# A nanobody against a carrier domain-containing protein

The target is a carrier domain-containing protein from Enterobacterales: MENNMMPGSALSSDLQLIRGELYAMLAYRLGRKKADIAGRLNLAADLYVDSLDWVEIEIGVAETFGVELKENDVASMQTVDDLLRFLVEALDAQRFNGK

The starting nanobody, numbered sequentially along its chain, is: QVQLVESGGGLVQAGDSLRLSCAASGRTLILFAMAWFRQAPGKEREFVAAINLADDTTYYADSVRGRFTISKDNAKNTVNLRMNSLKSEDTAIYYCAATRELPGDLSEIRGYISYWGQGTQVTVSS

Every structure and verdict on binding here comes from computation, not experiment.

## CDR1 and the neighbouring loops

In the starting design, our initial template, CDR1's L29 nestles against the target's D14, V88, L91, D92 and R95, and CDR3's E101 rests on target R85. How does a mutant with L29I and E101Q fare?

It ranks far worse, with no reliable placement on the target. Altered leucine packing or loss of the negative charge beside R85 could be responsible, but the pair does not separate them.

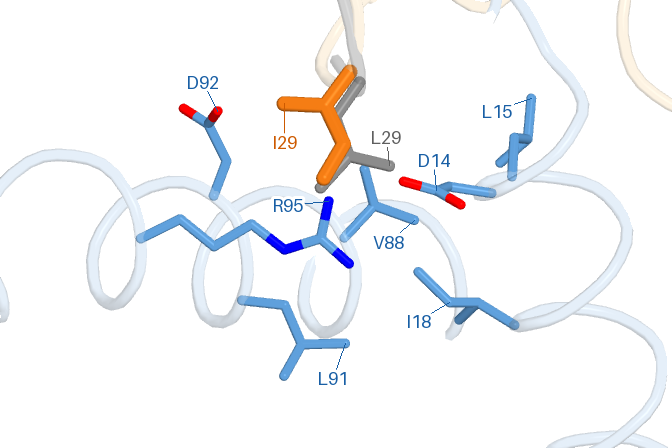
L29I overlaid on the template's pose near target V88, L91 and D92, with the old side chain gray, the new one orange and the target's residues blue. Each close-up shows one of several predicted models, with close polar atoms joined by dashes; the text follows the consensus of the predictions, so the two can differ.

CDR1's L31 only grazes target L11 and L15, as CDR2's D55 does target Q16 and R19. What follows from L31N with D55N?

The mutant ranks far worse, and its binding mode is uncertain. Such light contacts explain little, though the pair does remove a hydrophobic group near leucines and a negative charge near an arginine.

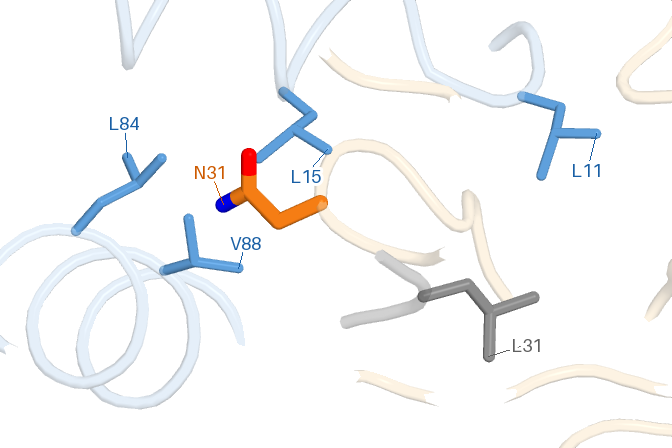
L31N overlaid on the template's pose near target L11 and L15.

CDR1's I30 leans on target D92, while CDR3's L102 just brushes target D81. What do I30L and L102F do together?

This mutant ranks better and becomes the template. L30 reaches target V88, E89 and D92, and F102 lies across D81, L84 and R85. Binder A54 gains a backbone hydrogen bond to target Q16, while binder F32 loses target L84. Broader coverage of the target's helix probably helps, though neither substitution can take sole credit.

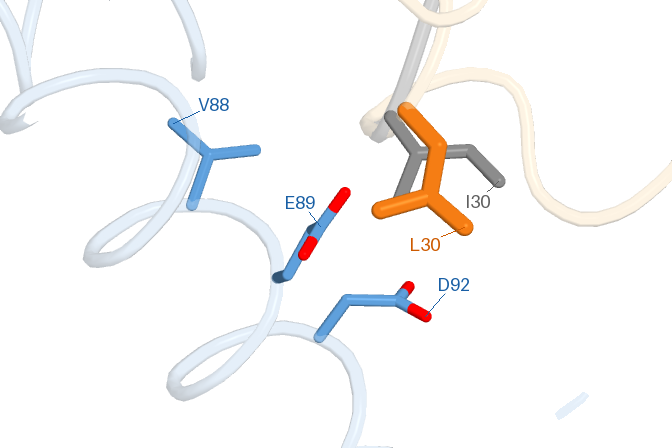
I30L beside target V88, E89 and D92.

With CDR3's F102 now against target D81, L84 and R85, what is the effect of F102D?

It ranks far worse, and no dependable complex emerges. Aspartate could in principle pair with R85, but it likely gives up nonpolar cover for L84 and brings a like charge close to D81.

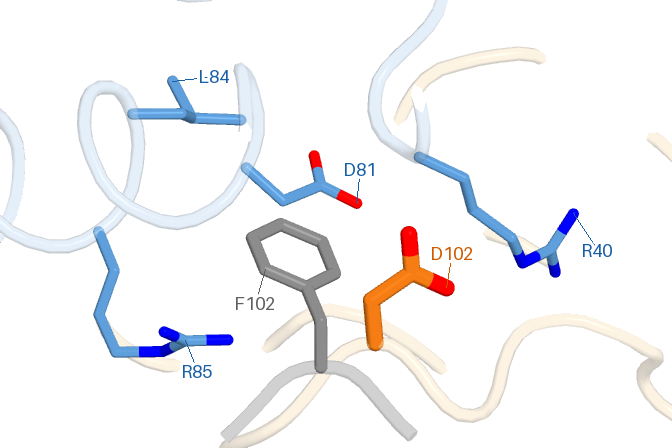
F102D beside target D81, L84 and R85.

CDR2's D56 forms a hydrogen bond with target Q16. How does D56N compare?

The ranking is far worse, and the nanobody has no well-defined position. Asparagine keeps the size but loses the charge and turns one acceptor into a donor, which suggests that the carboxylate itself matters.

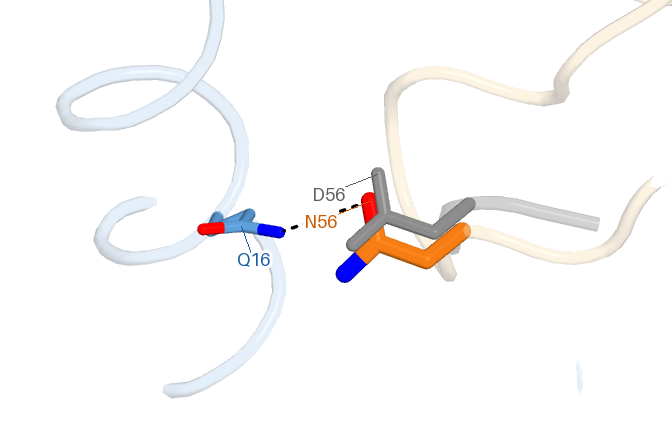
D56N beside target Q16.

CDR1's F32 sits against target L15, R85 and V88, while CDR2's T57 has no lasting contact with the target. Where do F32L and T57S leave the design?

They rank better, and both are carried forward. L32 keeps target L15 and R85 but lets go of V88, and S57 still makes no steady contact. Binder L29 regains target L91, and binder R100 regains its salt bridge to target E89. A smaller residue at 32 may let its neighbours settle, although a contribution from T57S cannot be excluded.

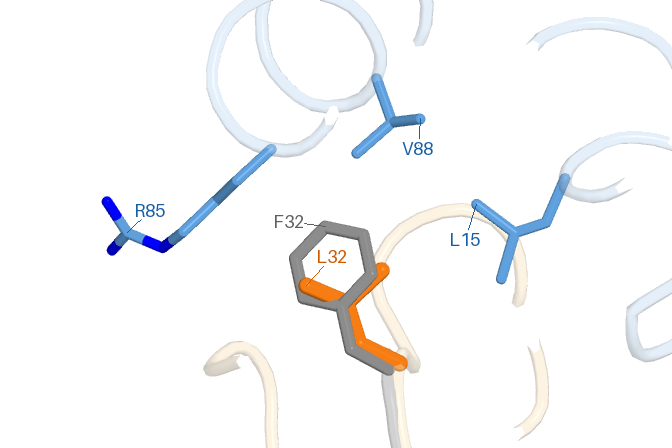
F32L among target L15, R85 and V88.

Binder L32 touches target L15 and R85, and CDR3's R100 makes a backbone hydrogen bond to R85 and a salt bridge to target E89. What happens with L32V and R100D?

The pair ranks far worse and yields no trustworthy arrangement. Aspartate would face a like charge at E89, and valine has less reach than leucine, so either could do harm.

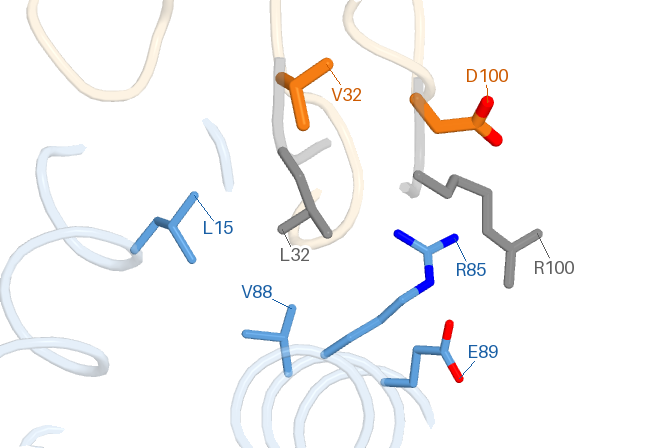
L32V and R100D near target L15, R85, V88 and E89.

## CDR1 and CDR2 between the target's helices

CDR1's R27 lies against target F96 and forms a salt bridge with D92, while binder L29 contacts target D14, I18, V88, L91, D92 and R95. How do R27Q and L29D rank?

They rank far worse, leaving the docking unresolved. Together they remove a positive partner for D92 and put a negative charge in a partly hydrophobic pocket lined by aspartates. Both are plausible costs.

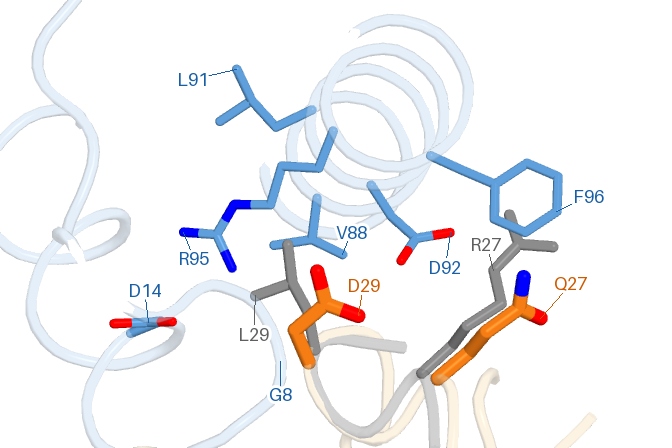
R27Q and L29D overlaid on the template's pose near target D14, V88, D92 and F96.

What about L29I alone, in that same pocket between target I18, V88 and L91?

It ranks worse than the template. I29 touches only target P7 and D92, and the binder's framework residue N74 loses its hydrogen bond to target S13. Isoleucine is about as hydrophobic as leucine, so the likely problem is shape: it branches closer to the backbone and seems unable to enter the pocket.

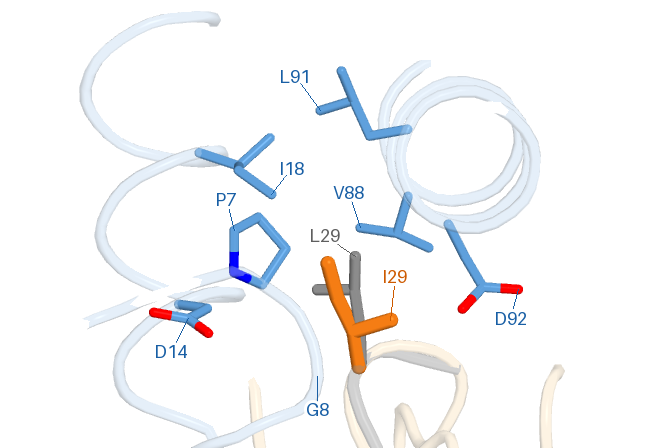
L29I near target P7, I18, V88, L91 and D92.

CDR2's L53 rests on target L11 and S12 and makes a backbone hydrogen bond to Q16. What does L53I bring?

The result is a far worse ranking. I53 trades those contacts for target L15, and the hydrogen bonds from binder N74 to target S13 and from binder R100 to target R85 disappear. Losses so far apart suggest that the different branching shifts how the whole nanobody sits.

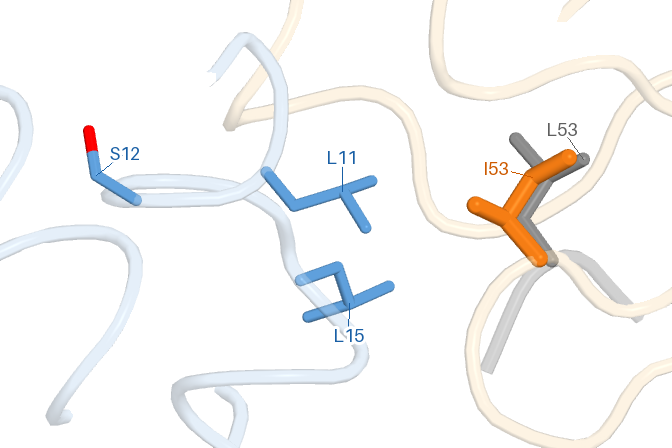
L53I beside target L11, S12 and L15.

Binder L32 contacts target L15 and R85, and CDR2's A54 touches L15 while its backbone bonds to target Q16. How does restoring phenylalanine with L32F, alongside A54S, turn out?

The mutant ranks far worse. F32 adds target V88 and S54 keeps alanine's contacts, but binder L29 loses target L91 and binder R100 loses its backbone bond to target R85. The ring may crowd its neighbours, consistent with the earlier F32L mutant, although serine's polarity beside L15 could also matter.

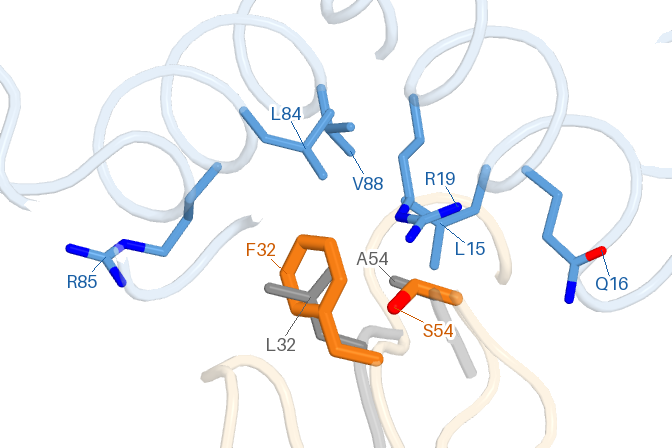
L32F and A54S near target L15, Q16, R85 and V88.

Binder L29 spans the two helices that carry target I18 and V88. What comes of L29P?

It ranks far worse, with no convincing fit to the target. Proline has less reach and restricts the backbone, so it probably leaves the pocket unfilled and may reshape CDR1.

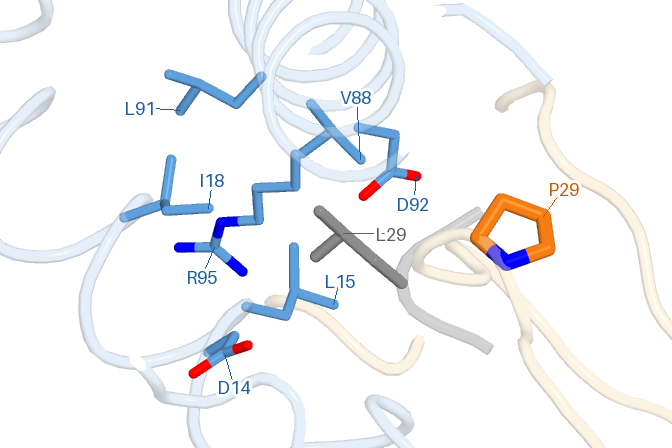
L29P near target D14, I18, V88 and L91.

Binder A54 holds a methyl group against target L15, beside its backbone bond to Q16. How does A54E fare?

This mutant ranks far worse, and its placement is unreliable. A long, charged side chain probably suits this close approach to a leucine poorly, even with target R19 nearby.

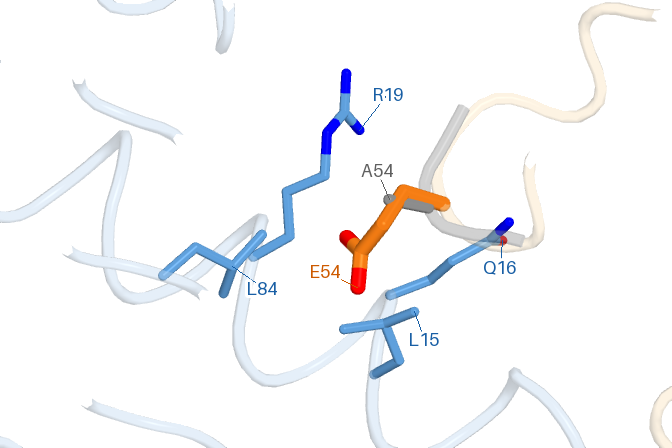
A54E overlaid on the template's pose near target L15, Q16 and R19.

## Along CDR1

Binder G26 has no consistent target contact, and binder T28 only skims target A10 and L11. What is the outcome of G26I with T28I?

The ranking is far worse, with no settled binding mode. The contacts do not explain it. Glycine's flexibility or threonine's small polar side chain may help shape the loop.

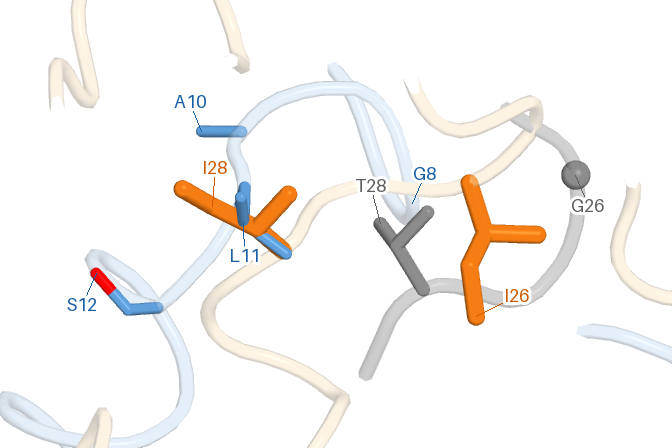
G26I and T28I overlaid on the template's pose near target A10, L11 and S12.

Binder L30 lies against target E89 and D92. Where does L30V rank?

It ranks better and takes over as the template. V30 touches the same two residues, so the contacts offer no clear reason. Perhaps the shorter side chain fits more easily against this acidic stretch of helix.

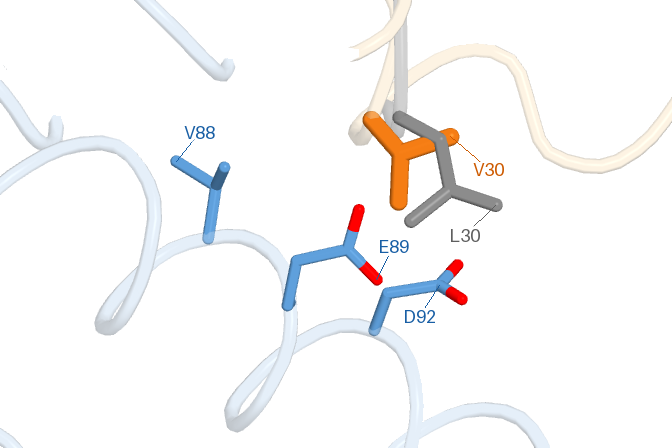
L30V beside target V88, E89 and D92.

Binder T28 now lightly touches target S9, A10 and L11. What does T28F do?

It ranks far worse, and the complex cannot be modelled with confidence. As in the mutant containing T28I, a larger hydrophobic group replaces threonine, and it may disturb CDR1 or crowd the target's N-terminal loop.

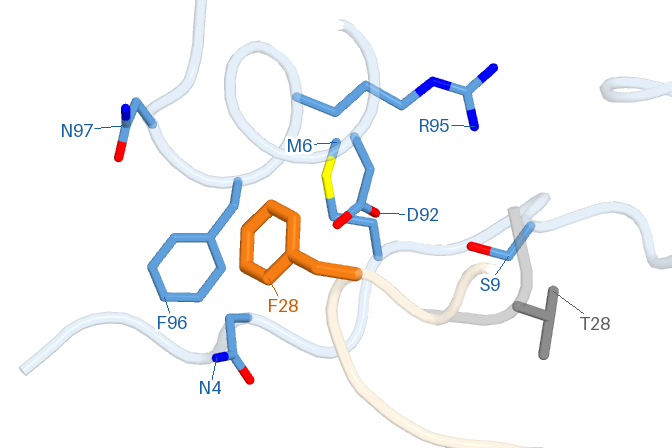
T28F overlaid on the template's pose near target M6, S9, R95 and F96.

In this template, binder L29 is surrounded by target D14, I18, V88, L91 and D92. How does L29Y compare?

Tyrosine ranks far worse, leaving the nanobody's position in doubt. Its rigid ring and hydroxyl are probably too much for a pocket that suits leucine better than any other shape tried.

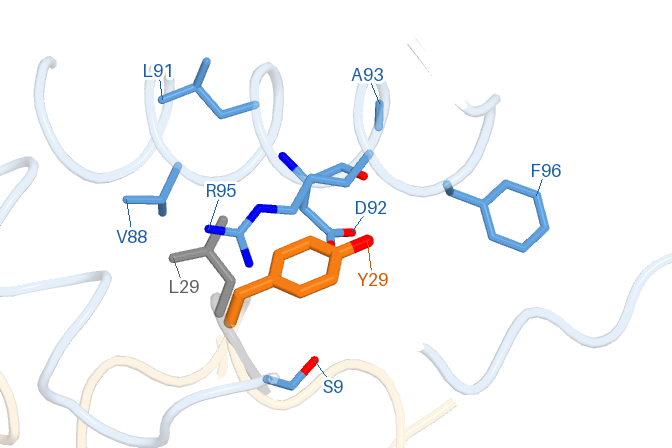
L29Y overlaid on the template's pose near target V88, L91, D92 and R95.

## Around the target's L11 and L15

CDR2's L53 covers target L11 and S12, with backbone hydrogen bonds to S12 and Q16. What follows from L53K?

The mutant ranks far worse and finds no dependable orientation. Lysine would put a charge by the nonpolar L11. Taken with L53I, this suggests that the site needs both leucine's hydrophobicity and its shape.

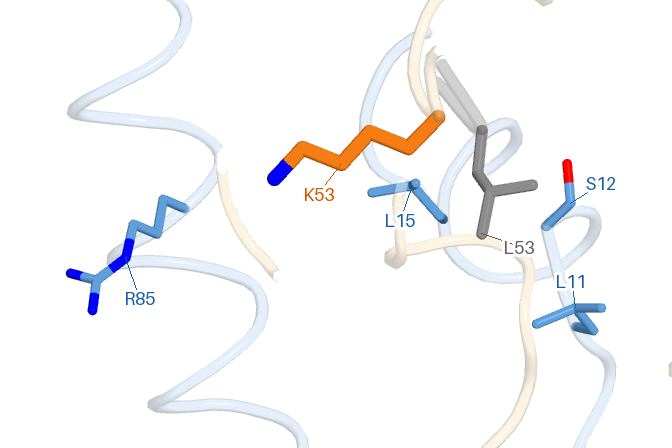
L53K overlaid on the template's pose near target L11, S12 and L15.

CDR1's L32 bridges target L15 and R85. What happens with L32V on its own?

It ranks far worse. V32 reaches only L15, binder L29 loses target I18 and V88, and framework A24 loses target L11. A new hydrogen bond from binder N74 to target S12 does not compensate. Valine seems too short to span the gap, so it may also have hurt the earlier mutant containing R100D.

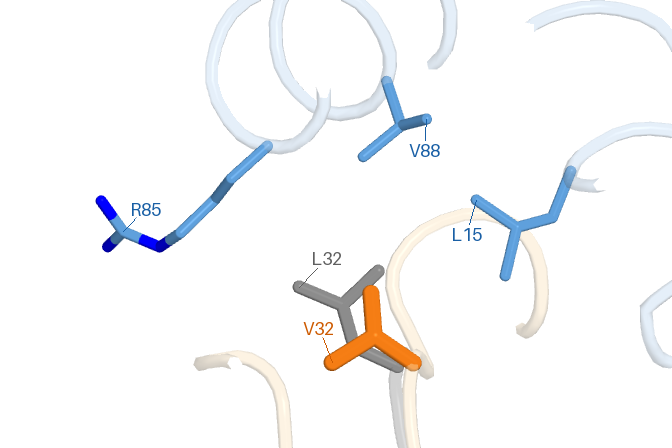
L32V among target L15, R85 and V88.

## What the target wants from a binder

The best design carries I30V, F32L, T57S and L102F, ranks far better than the start and has a confidently predicted interface: QVQLVESGGGLVQAGDSLRLSCAASGRTLVLLAMAWFRQAPGKEREFVAAINLADDSTYYADSVRGRFTISKDNAKNTVNLRMNSLKSEDTAIYYCAATREFPGDLSEIRGYISYWGQGTQVTVSS

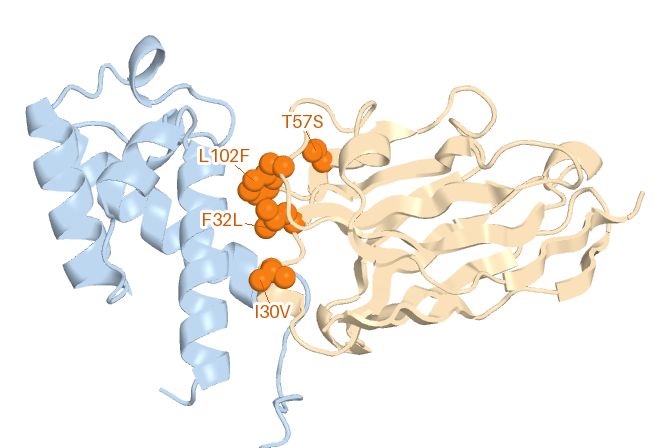
The final complex, with the target pale blue, the binder pale orange and the side chains that differ from the start as orange spheres.

The predictions favor closely fitted hydrophobic side chains at the centre. Binder position 29 wants leucine for the pocket around target I18, V88 and L91, and position 53 wants leucine against target L11 and S12. At 32, leucine spans target L15 and R85, where valine falls short and phenylalanine may be too bulky. Valine outranks leucine at 30, and phenylalanine at 102 covers target D81, L84 and R85, though it was introduced with another substitution.

Around this core, the favored design pairs binder R27 with target D92, R100 with target E89 and E101 with target R85, although none of these was changed alone. It keeps a small residue at 54 and aspartate at 56, both bonding to target Q16. The binder's framework also contributes: A24, along with CDR1's L31 and M34, meets target L11, while K72, N74 and N77 form hydrogen bonds along target residues 9 to 13.

The predictions argue against charged replacements at binder positions 53, 54 and 102, bulk at 28 and neutralizing D56. They also warn against treating hydrophobic residues as interchangeable, since even isoleucine ranks below leucine at both 29 and 53.